Student: The site on this target looks awkward. It is mostly helical surface, with positive and negative side chains close together and aromatic and greasy ones between them. A binder has to match each charge with its opposite and still cover the greasy parts. The target is a FemAB family protein from Alteromonadales, possibly one domain of it: MATFTHQWFNNINQIDAHEWTRLFGNEPFTRHAFLYALEQSHCVNQETGWQPHHLAVYEADKLVALAPGYLKSHSYGEYVFDWAWAEAFEQHGLAYYPKWLSGVPFSPIEGQRIAIAHANTQSVYEYIKKQLNLTSIEQGWSGWHVNFCPKMQAQALCTDDIMQRVGVQFQWFNKGFKTFDDFLNTLTARKRKTLKKERAKIAQQSITIEWLQGSHISPETMQLFCEFYQRTYLKRSGHLGYLNIEFFTLLQALMGDQLIVMLAKKDNKIVAATLSLQGENTLYGRYWGANEEIDSLHFELCYYQGIEFAIKHNLHCFHSGAQGEHKIPRGFEPVFTYSSHYIVEPDFRAAINDYLKRERQHMTMYKTQCADLLPFKNQ
The binder is a 68-residue minibinder, and this is where it starts: DIKEEIKFQLVKIGHRLFQLSQALHEFKKEEGFMTSEEKIEFFKRIKDLYEEIKELFEELEKLLKKEK

Folding the sequences together gives this model.
Amino acid sequence: MATFTHQWFNNINQIDAHEWTRLFGNEPFTRHAFLYALEQSHCVNQETGWQPHHLAVYEADKLVALAPGYLKSHSYGEYVFDWAWAEAFEQHGLAYYPKWLSGVPFSPIEGQRIAIAHANTQSVYEYIKKQLNLTSIEQGWSGWHVNFCPKMQAQALCTDDIMQRVGVQFQWFNKGFKTFDDFLNTLTARKRKTLKKERAKIAQQSITIEWLQGSHISPETMQLFCEFYQRTYLKRSGHLGYLNIEFFTLLQALMGDQLIVMLAKKDNKIVAATLSLQGENTLYGRYWGANEEIDSLHFELCYYQGIEFAIKHNLHCFHSGAQGEHKIPRGFEPVFTYSSHYIVEPDFRAAINDYLKRERQHMTMYKTQCADLLPFKNQ
Amino acid sequence: DIKEEIKFQLVKIGHRLFQLSQALHEFKKEEGFMTSEEKIEFFKRIKDLYEEIKELFEELEKLLKKEK
């Protein structure tokens, strides 16, 4: 039998960044630098309800797996919603928090939650599941959760007691296009006309778009972006959002090689911006902010400019963030998302499993219905 | 065009009706363990879903009038 040991870390800087890269690679939302920027900027800590609590697994002193995670005192910023579970616990006199969550804070982005560098990945998964279950009981967690993991990782985690949850997101896929017009030509004539009209509104308002990458993103630009982000969040949600200027400054300093800022200018003034991260094959359109409301500008910056970038750089996919069904007429295709959940208390586990069974059936039907509404020509 | 918008609206409504049905199912299972204050707070969540569905139905009605 393999002999594994483990260690918990409450600060990512206690884990060697080179070893992190060996396990996770360079996908932007799972880079050491991204998670470090969150911790260093104080966006994730005990006070914000996101106490870092990372699991490392060793074999003979060699690091063989990492599961970054957080002890949660609330469910804000997760995008896989369990508020009903928390309410049910409290109504029965039980604490739902703390819970342990492996997920990228404030980001509904699919990626490896558990990275394994071992010949026998099944044995490492079994060890991790056992340790998570045991630690939940020993430390008084209501359970543990793994959000937005790949399908194969969700399958590897699934047991009778570790439940799988399915959601739907919408992503754009590059099908070998050389230009935006090549993409438009895959749409029905009516939808092509609608998209062209929507984009024409931007030019008609004398708005120009500029792309900035890497060292061309100045500290002044990043500060302006953060102000737009916070203003937009405040207007929509009544608070400044989960991220701050220190986070964006650190992100630019540490990960500028993977950052894309897109600026909208009107009368030589910047009026809106997006901040996206580039992976090997995917553009992640994650952050947006605007100084004012301008007709159709959100769609241009958050959808069409991301598509233009993905085509120009031969990326396979554009992940355009959190917005839902409005993306379907713009050619974003429904895909499943996966999360895994363990609840210590057996009666709540059974009730949640019953709920998740119905939810999975619905999400399967919903995905098919969304696919039937796609704007593509037949064949 | 208008027919496609109607189909789209129906998909949105169906999805929210599922969410409402799930919330009501949960309330039915849990209400015996709730205080009056807890029931009121749970109902606020159900009411928010209802208001969203109501808005979607209003938009559907506008679309149906335009189809004529």
């Amino acid at each position: 039998m393999a002999t594994f040991t483990h260690q918990w870390f409450n600060n990512i800087n206690q884990i060697d960044a080179h070893e992190w890269t060996r396990l996770f690679g360079n996908e932007p939302f799972t880079r050491h630098a991204f998670l470090y920027a969150l911790e260093q900027s104080h966006c994730v800590n005990q006070e914000t309800g996101w106490q870092p609590h990372h699991l490392a697994v060793y074999e003979a002193d060699k690091l063989v797996a990492l599961a970054p995670g957080y002890l949660k005192s609330h469910s804000y910023g997760e995008y896989v919603f369990d508020w009903a579970w928390a309410e049910a616990f409290e109504q029965h006199g039980l604490a739902y928090y703390p819970k342990w969550l492996s997920g990228v804070p404030f980001s509904p982005i699919e990626g490896q939650r558990i990275a394994i560098a071992h010949a026998n990945t099944q044995s490492v998964y079994e060890y991790i599941k056992k340790q998570l279950n045991l630690t939940s009981i020993e430390q008084g967690w209501s359970g543990w959760h793994v959000n937005f993991c790949p399908k194969m990782q969700a399958q590897a985690l699934c047991t009778d007691d570790i439940m799988q949850r399915v959601g739907v997101q919408f992503q754009w896929f590059n099908k070998g296009f050389k230009t935006f017009d090549d993409f438009l030509n895959t749409l029905t004539a009516r939808k092509r006309k609608t998209l062209k009209k929507e984009r024409a509104k931007i030019a008609q308002q004398s708005i120009t778009i500029e792309w900035l990458q890497g060292s061309h993103i100045s500290p002044e630009t990043m500060q302006l972006f953060c102000e737009f982000y916070q203003r937009t969040y405040l207007k929509r949600s009544g608070h400044l959002g989960y991220l701050n200027i220190e986070f964006f400054t650190l992100l630019q300093a540490l990960m500028g090689d993977q950052l894309i800022v897109m600026l909208a200018k009107k009368d030589n003034k910047i009026v809106a911006a997006t901040l996206s991260l580039q992976g090997e094959n995917t553009l992640y359109g994650r952050y947006w902010g605007a100084n004012e409301e301008i007709d159709s500008l959100h769609f241009e910056l958050c959808y069409y400019q991301g598509i233009e970038f993905a085509i120009k750089h031969n990326l396979h996919c554009f992940h355009s963030g959190a917005q839902g069904e409005h993306k379907i007429p713009r050619g974003f295709e429904p895909v499943f998302t996966y999360s895994s959940h363990y609840i210590v208390e057996p009666d709540f586990r059974a009730a949640i499993n019953d709920y998740l069974k119905r939810e999975r059936q619905h999400m399967t039907m919903y995905k098919t219905q969304c696919a039937d509404l796609l704007p593509f020509k037949n064949q | 065009d208008i027919k496609e918008e109607i189909k789209f609206q129906l998909v949105k409504i169906g999805h929210r009706l599922f969410q409402l049905s799930q919330a009501l199912h949960e309330f039915k299972k849990e209400e015996g363990f709730m205080t009056s204050e807890e029931k009121i707070e749970f109902f606020k969540r159900i009411k928010d879903l209802y208001e969203e569905i109501k808005e979607l139905f209003e938009e559907l009605e506008k679309l149906l009038k335009k189809e004529k």

Tutor: That is the problem. At one end the target shows Arg190, Glu325 and Leu373; in the middle Tyr355, Arg358, Glu359, His362 and Tyr366; at the other end Glu87, Glu90, Gln91 and His92. The binder lays its helix 1 along all of this, and the start of helix 2 sits near Glu87. Keep in mind that the structures and every effect on binding described here are computed by a model, not measured at the bench.

Student: Let's start mid-helix 1. The binder's Phe18 packs on the target's Arg358, Glu359 and His362. What about glutamine in place of Phe18?

Tutor: Predicted affinity decreases, so the starting design remains the running best. The model doesn't settle on a reliable placement for this variant, which leaves no new contacts to read. A likely reason is that glutamine lacks the broad aromatic face that covered those three residues.

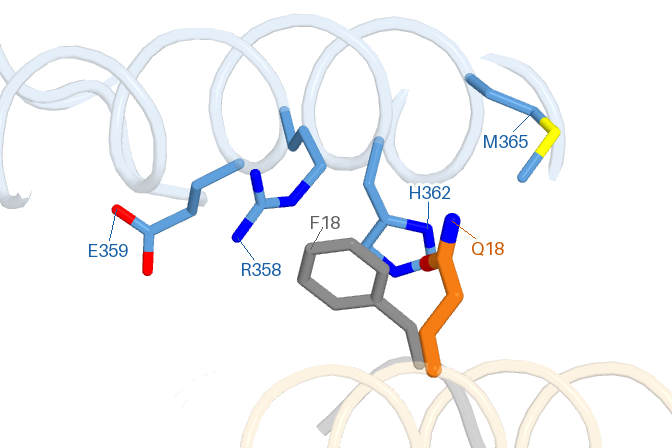
Glutamine in place of Phe18, with the old side chain gray, the new one orange and the target's Arg358, Glu359, His362 and Met365 blue; the variant is laid onto the earlier design's pose. Each close-up shows one of several predicted models, with close polar atoms joined by dashes; the description keeps to bonds found in a majority of the models.

Student: Next, two edits at the far end: phenylalanine in place of Glu30 and asparagine in place of Met34. Glu30, on helix 1, hydrogen-bonds to the target's His92, and Met34, in the loop, packs on Gln91.

Tutor: The pair is predicted to be tolerated, with no real change, and it is not carried forward. Phe30 packs on the target's Ala88 and His92, while Asn34 only grazes Glu90 and Gln91. Elsewhere, the binder's Asp1 gains a salt bridge with Arg190 and Phe42 packs on Glu87, but Phe33 loses its packing on His92. Perhaps the gains and losses cancel.

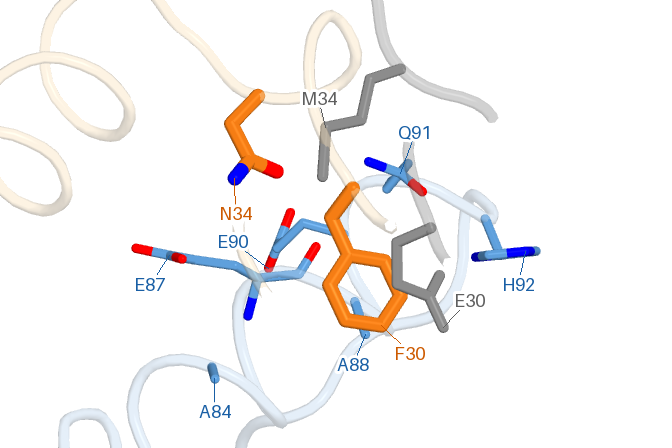
Phenylalanine in place of Glu30 and asparagine in place of Met34, near the target's Ala84, Glu87, Ala88, Glu90, Gln91 and His92.

Student: Lys7, near the start of helix 1, has only slight contact with the target's Leu373. What does tryptophan in place of Lys7 do?

Tutor: It is predicted to be harmful, and the starting design stays in front. No dependable pose comes out, so the contacts can't explain the drop. At most, one can suspect that so large a ring fits poorly there.

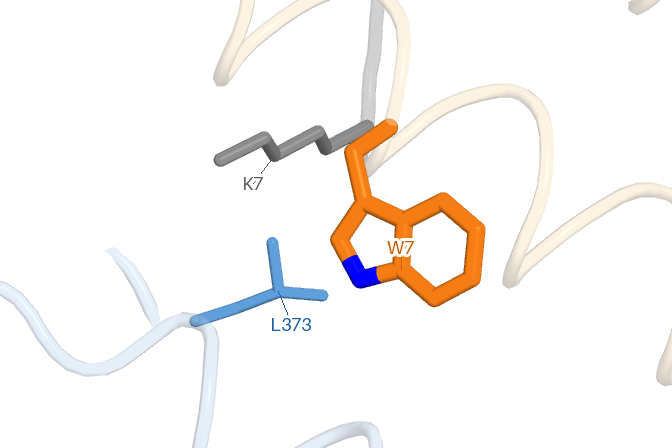
Tryptophan in place of Lys7, near the target's Leu373.

Student: Now glutamine in place of Arg16, together with tyrosine in place of Phe33. Arg16 forms a salt bridge with the target's Glu325, and Phe33, at the end of helix 1, packs on His92.

Tutor: Predicted affinity is lower, and the pair is set aside. Neither new residue is placed with confidence. Glutamine carries no charge to pair with Glu325, which may contribute, but the two edits can't be separated.

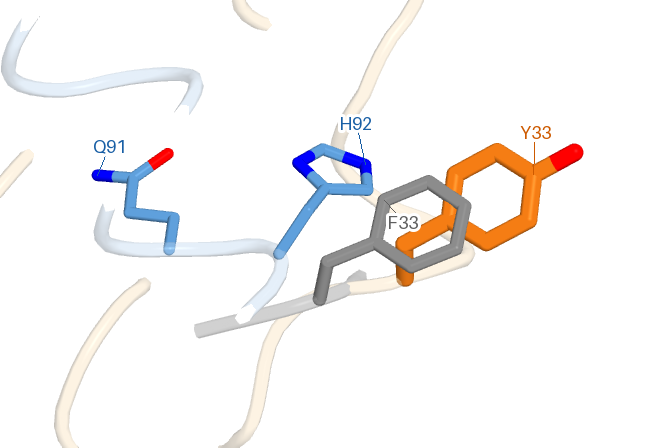
Tyrosine in place of Phe33, near the target's Gln91 and His92.

Student: Back to the loop, with glutamine in place of Met34 and histidine in place of Glu38. Met34 packs on the target's Gln91, and Glu38, early in helix 2, just grazes the same residue.

Tutor: Predicted affinity holds steady, so the running best is unchanged. Gln34 and His38 both pack on Gln91. The binder's Gln22 also gains a hydrogen bond to the backbone of Tyr355, and Phe42 packs on Glu87, while Glu26 loses its packing on Ala84. These are modest exchanges at the rim, which may be why little changes.

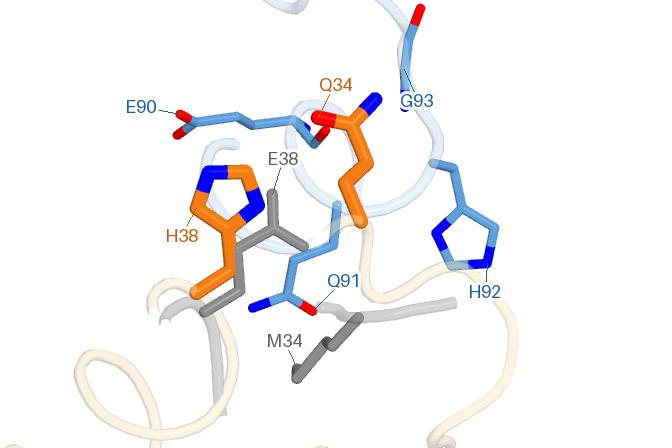
Glutamine in place of Met34 and histidine in place of Glu38, near the target's Glu90, Gln91, His92 and Gly93, with the old binder laid onto the new pose.

Student: Gln22, in the middle of helix 1, packs on the target's Tyr355 and hydrogen-bonds to Arg358. How does glutamate in place of Gln22 fare?

Tutor: Predicted affinity increases by a large margin, and this variant becomes the running best. Glu22 keeps the packing on Tyr355 and now forms a salt bridge with Arg358. The gain comes even though the binder's Glu4 loses its salt bridge with Arg190. The likely reason is charge: glutamate is nearly the same size as glutamine but brings a negative charge to meet the arginine.

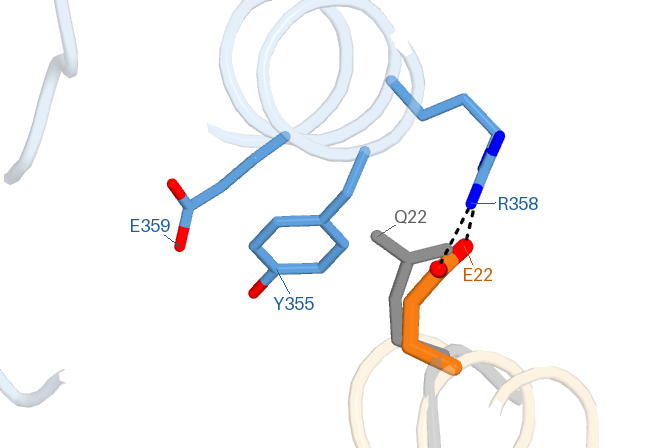
Glutamate in place of Gln22, near the target's Tyr355, Arg358 and Glu359.

Student: On that new background, the pair is arginine in place of Glu4 and glutamate in place of His15, both on helix 1. Glu4 now merely brushes the target's Leu373. His15 hydrogen-bonds to His362 and packs on Met363 and Tyr366.

Tutor: The pair is predicted to be strongly damaging, and the Glu22 design stays the running best. Arg4 actually gains contacts, packing on Leu373 and hydrogen-bonding to the backbone of Leu373 and Leu374. Glu15 keeps the bond to His362 but loses the packing on Met363 and Tyr366. That lost packing is a plausible cause, though no variant tests either edit alone.

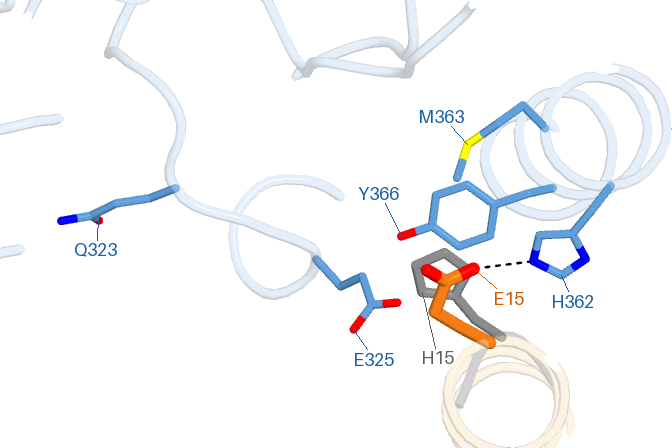
Glutamate in place of His15, near the target's Gln323, Glu325, His362, Met363 and Tyr366.

Student: Here is a subtler one: leucine in place of Val11. Val11, on helix 1, packs on the target's Tyr366, Gln369 and Leu373.

Tutor: Predicted affinity decreases, and valine stays. Leu11 keeps all three contacts and adds Cys370, so the contact picture doesn't account for the loss. More contact is not always a better prediction.

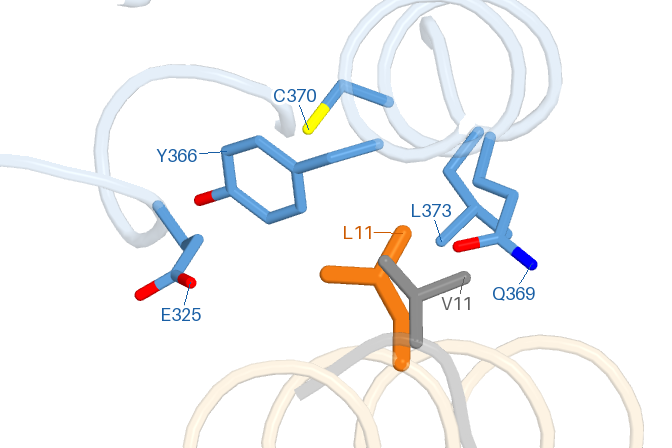
Leucine in place of Val11, near the target's Glu325, Tyr366, Gln369, Cys370 and Leu373.

Student: Position 18 again, this time leucine in place of Phe18, along with aspartate in place of Glu26. Phe18 still covers Arg358, Glu359 and His362. Glu26, also on helix 1, lies close to the target's Glu87, which has the same charge.

Tutor: Predicted affinity falls sharply, and neither edit is kept. The model gives no trustworthy position for either new side chain. Leucine is greasy but not aromatic, so the lost ring may matter here as well. Aspartate keeps the negative charge, so it offers no relief from Glu87. How the loss divides between them is unknown.

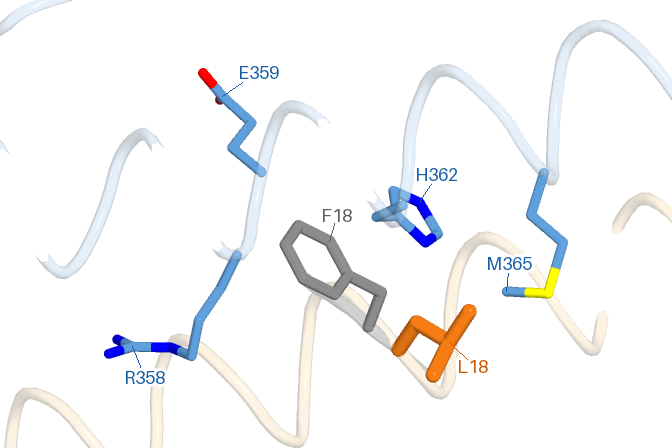
Leucine in place of Phe18, near the target's Arg358, Glu359, His362 and Met365.

Student: What about tryptophan in place of Phe18, with arginine in place of Glu41? Phe18's contacts are as before, and Glu41, on helix 2, has no lasting contact with the target.

Tutor: This pair is predicted to be advantageous, and it becomes the running best. Trp18 packs on the target's Tyr355, Glu359 and His362, Arg41 lightly touches Glu90, and the binder's Lys12 now packs on Glu325. A larger aromatic at 18 and a positive charge near Glu90 both suit their surroundings, but the credit can't be divided.

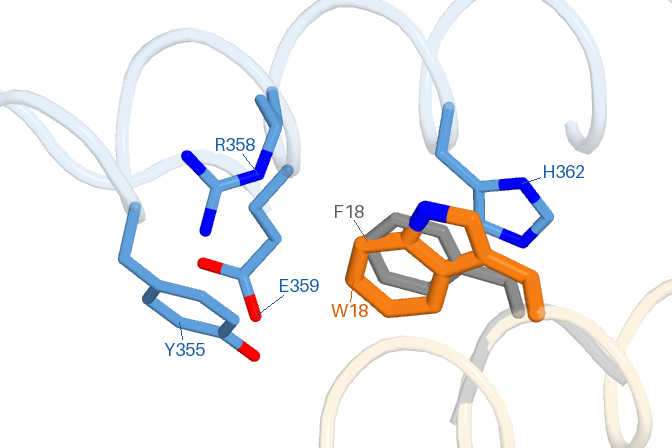
Tryptophan in place of Phe18, near the target's Tyr355, Arg358, Glu359 and His362.

Student: The next pair is methionine in place of Phe8 and asparagine in place of Phe42. Phe8, on helix 1, packs on the target's Glu325, Pro329 and Leu373, while Phe42, on helix 2, barely reaches Glu87.

Tutor: Predicted affinity is higher again, and both edits are carried forward. Met8 packs on Glu325, Ile328 and Leu373, and Asn42 hydrogen-bonds to Gln91. Methionine stays greasy beside Ile328 and Leu373, and asparagine gives polar Gln91 a polar partner. Either or both could be behind the gain.

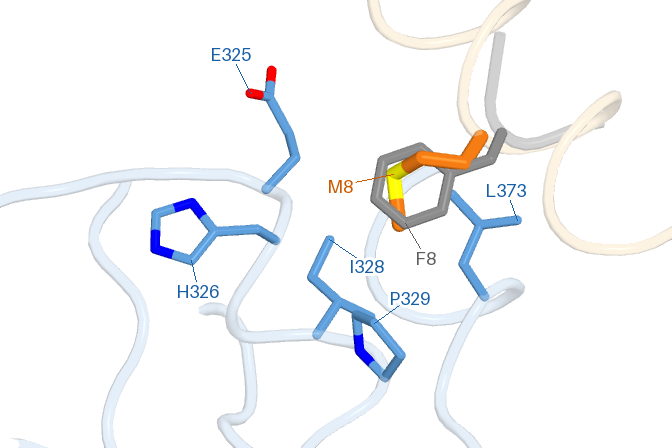
Methionine in place of Phe8, near the target's Glu325, His326, Ile328, Pro329 and Leu373.

Student: Glu38 returns, now with no steady contact with the target. What happens with glutamine in place of Glu38, as a single edit?

Tutor: It is predicted to be helpful, and this variant takes over as the running best. Gln38 packs on the target's Gln91. Around it, the binder's Glu30 packs on His92, and Arg41 forms salt bridges with Glu87 and Glu90. One inference is that removing a negative charge eases matters beside those two glutamates. Histidine at 38 brought no such gain earlier, but it came with another edit and before Arg41 was present.

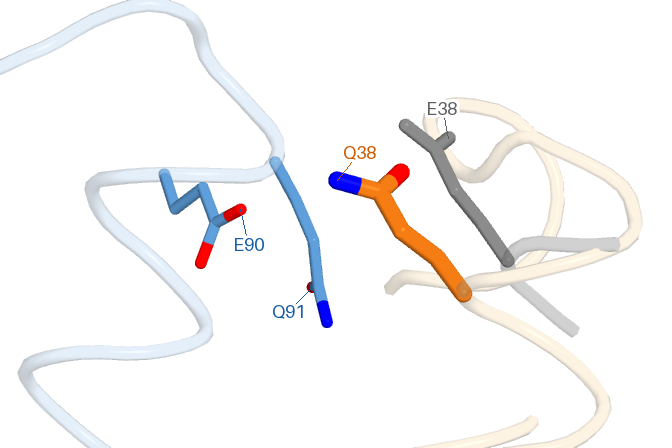
Glutamine in place of Glu38, near the target's Glu90 and Gln91.

Student: Now arginine in place of Lys7 and glutamine in place of Lys66. Lys7 grazes the target's Leu373, and Lys66, near the end of helix 2, has no steady contact.

Tutor: Predicted affinity is essentially unchanged, so the running best stands. Arg7 grazes Leu373 just as lysine did, and Gln66 still makes no steady contact. Arginine keeps the positive charge, which fits with so little changing.

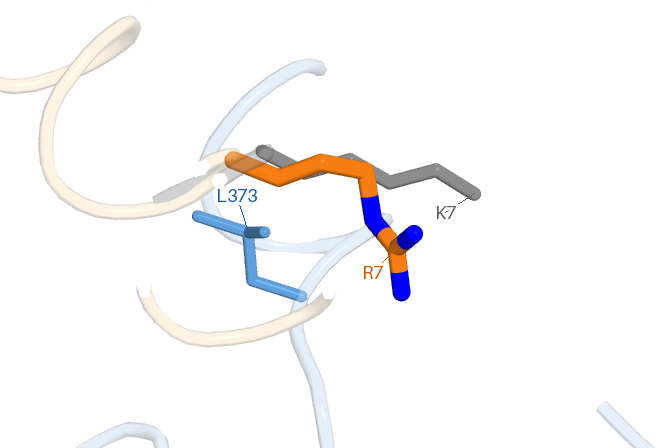
Arginine in place of Lys7, near the target's Leu373.

Student: And glutamine in place of Lys66 alone?

Tutor: That is predicted to be harmless, with no clear gain, and it isn't adopted. Neither lysine nor glutamine makes steady contact with the target from there, so a flat result makes sense.

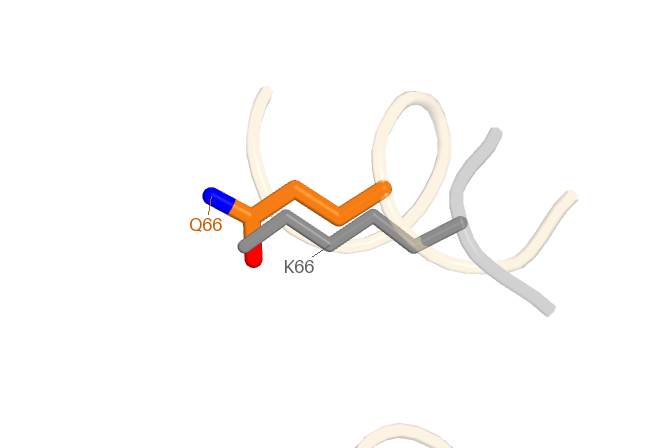
Glutamine in place of Lys66, with no target residue close enough to be drawn.

Student: So which design is the best overall?

Tutor: The one that took the lead with glutamine at 38. It also carries Met8, Trp18, Glu22, Arg41 and Asn42, and its predicted affinity is far higher than the starting design's: DIKEEIKMQLVKIGHRLWQLSEALHEFKKEEGFMTSEQKIRNFKRIKDLYEEIKELFEELEKLLKKEK

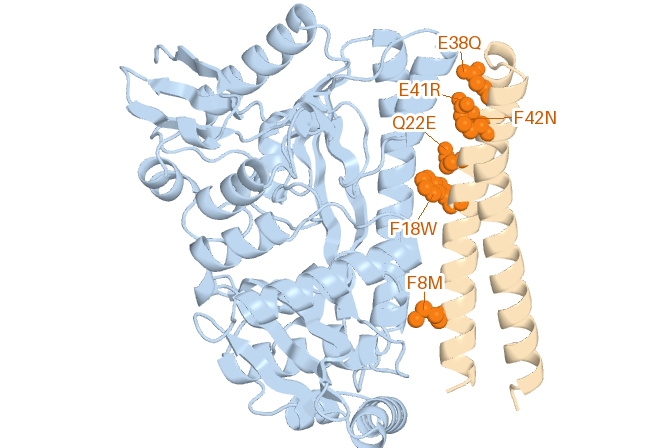
The whole final complex, with the target pale blue, the binder pale orange and the side chains that differ from the start shown as orange spheres.

Student: What does this target want from a binder, then?

Tutor: The predictions favor a helix that meets each part of the site with its own chemistry. The clearest lesson is at position 22, where a negative side chain is favored against the target's Arg358. Position 18 seems to need a large aromatic over Tyr355, Glu359 and His362: glutamine alone lowers the prediction, leucine does so in a pair, and tryptophan appears in a pair that raises it.

Near Leu373, the predictions favor valine over leucine at 11 and accept methionine at 8. Keeping His15 against His362, Met363 and Tyr366, and Arg16 against Glu325, looks prudent, though both were changed only alongside other edits.

By Glu87, Glu90 and Gln91, uncharged glutamine at 38 is favored over glutamate, and arginine at 41 and asparagine at 42 fit well, though each of those two arrived with a partner. Positions 7 and 66 leave some freedom, but tryptophan at 7 is best avoided. Above all, the predictions warn against giving up the aromatic at 18, and against assuming that an extra contact, like leucine's at 11, means tighter binding.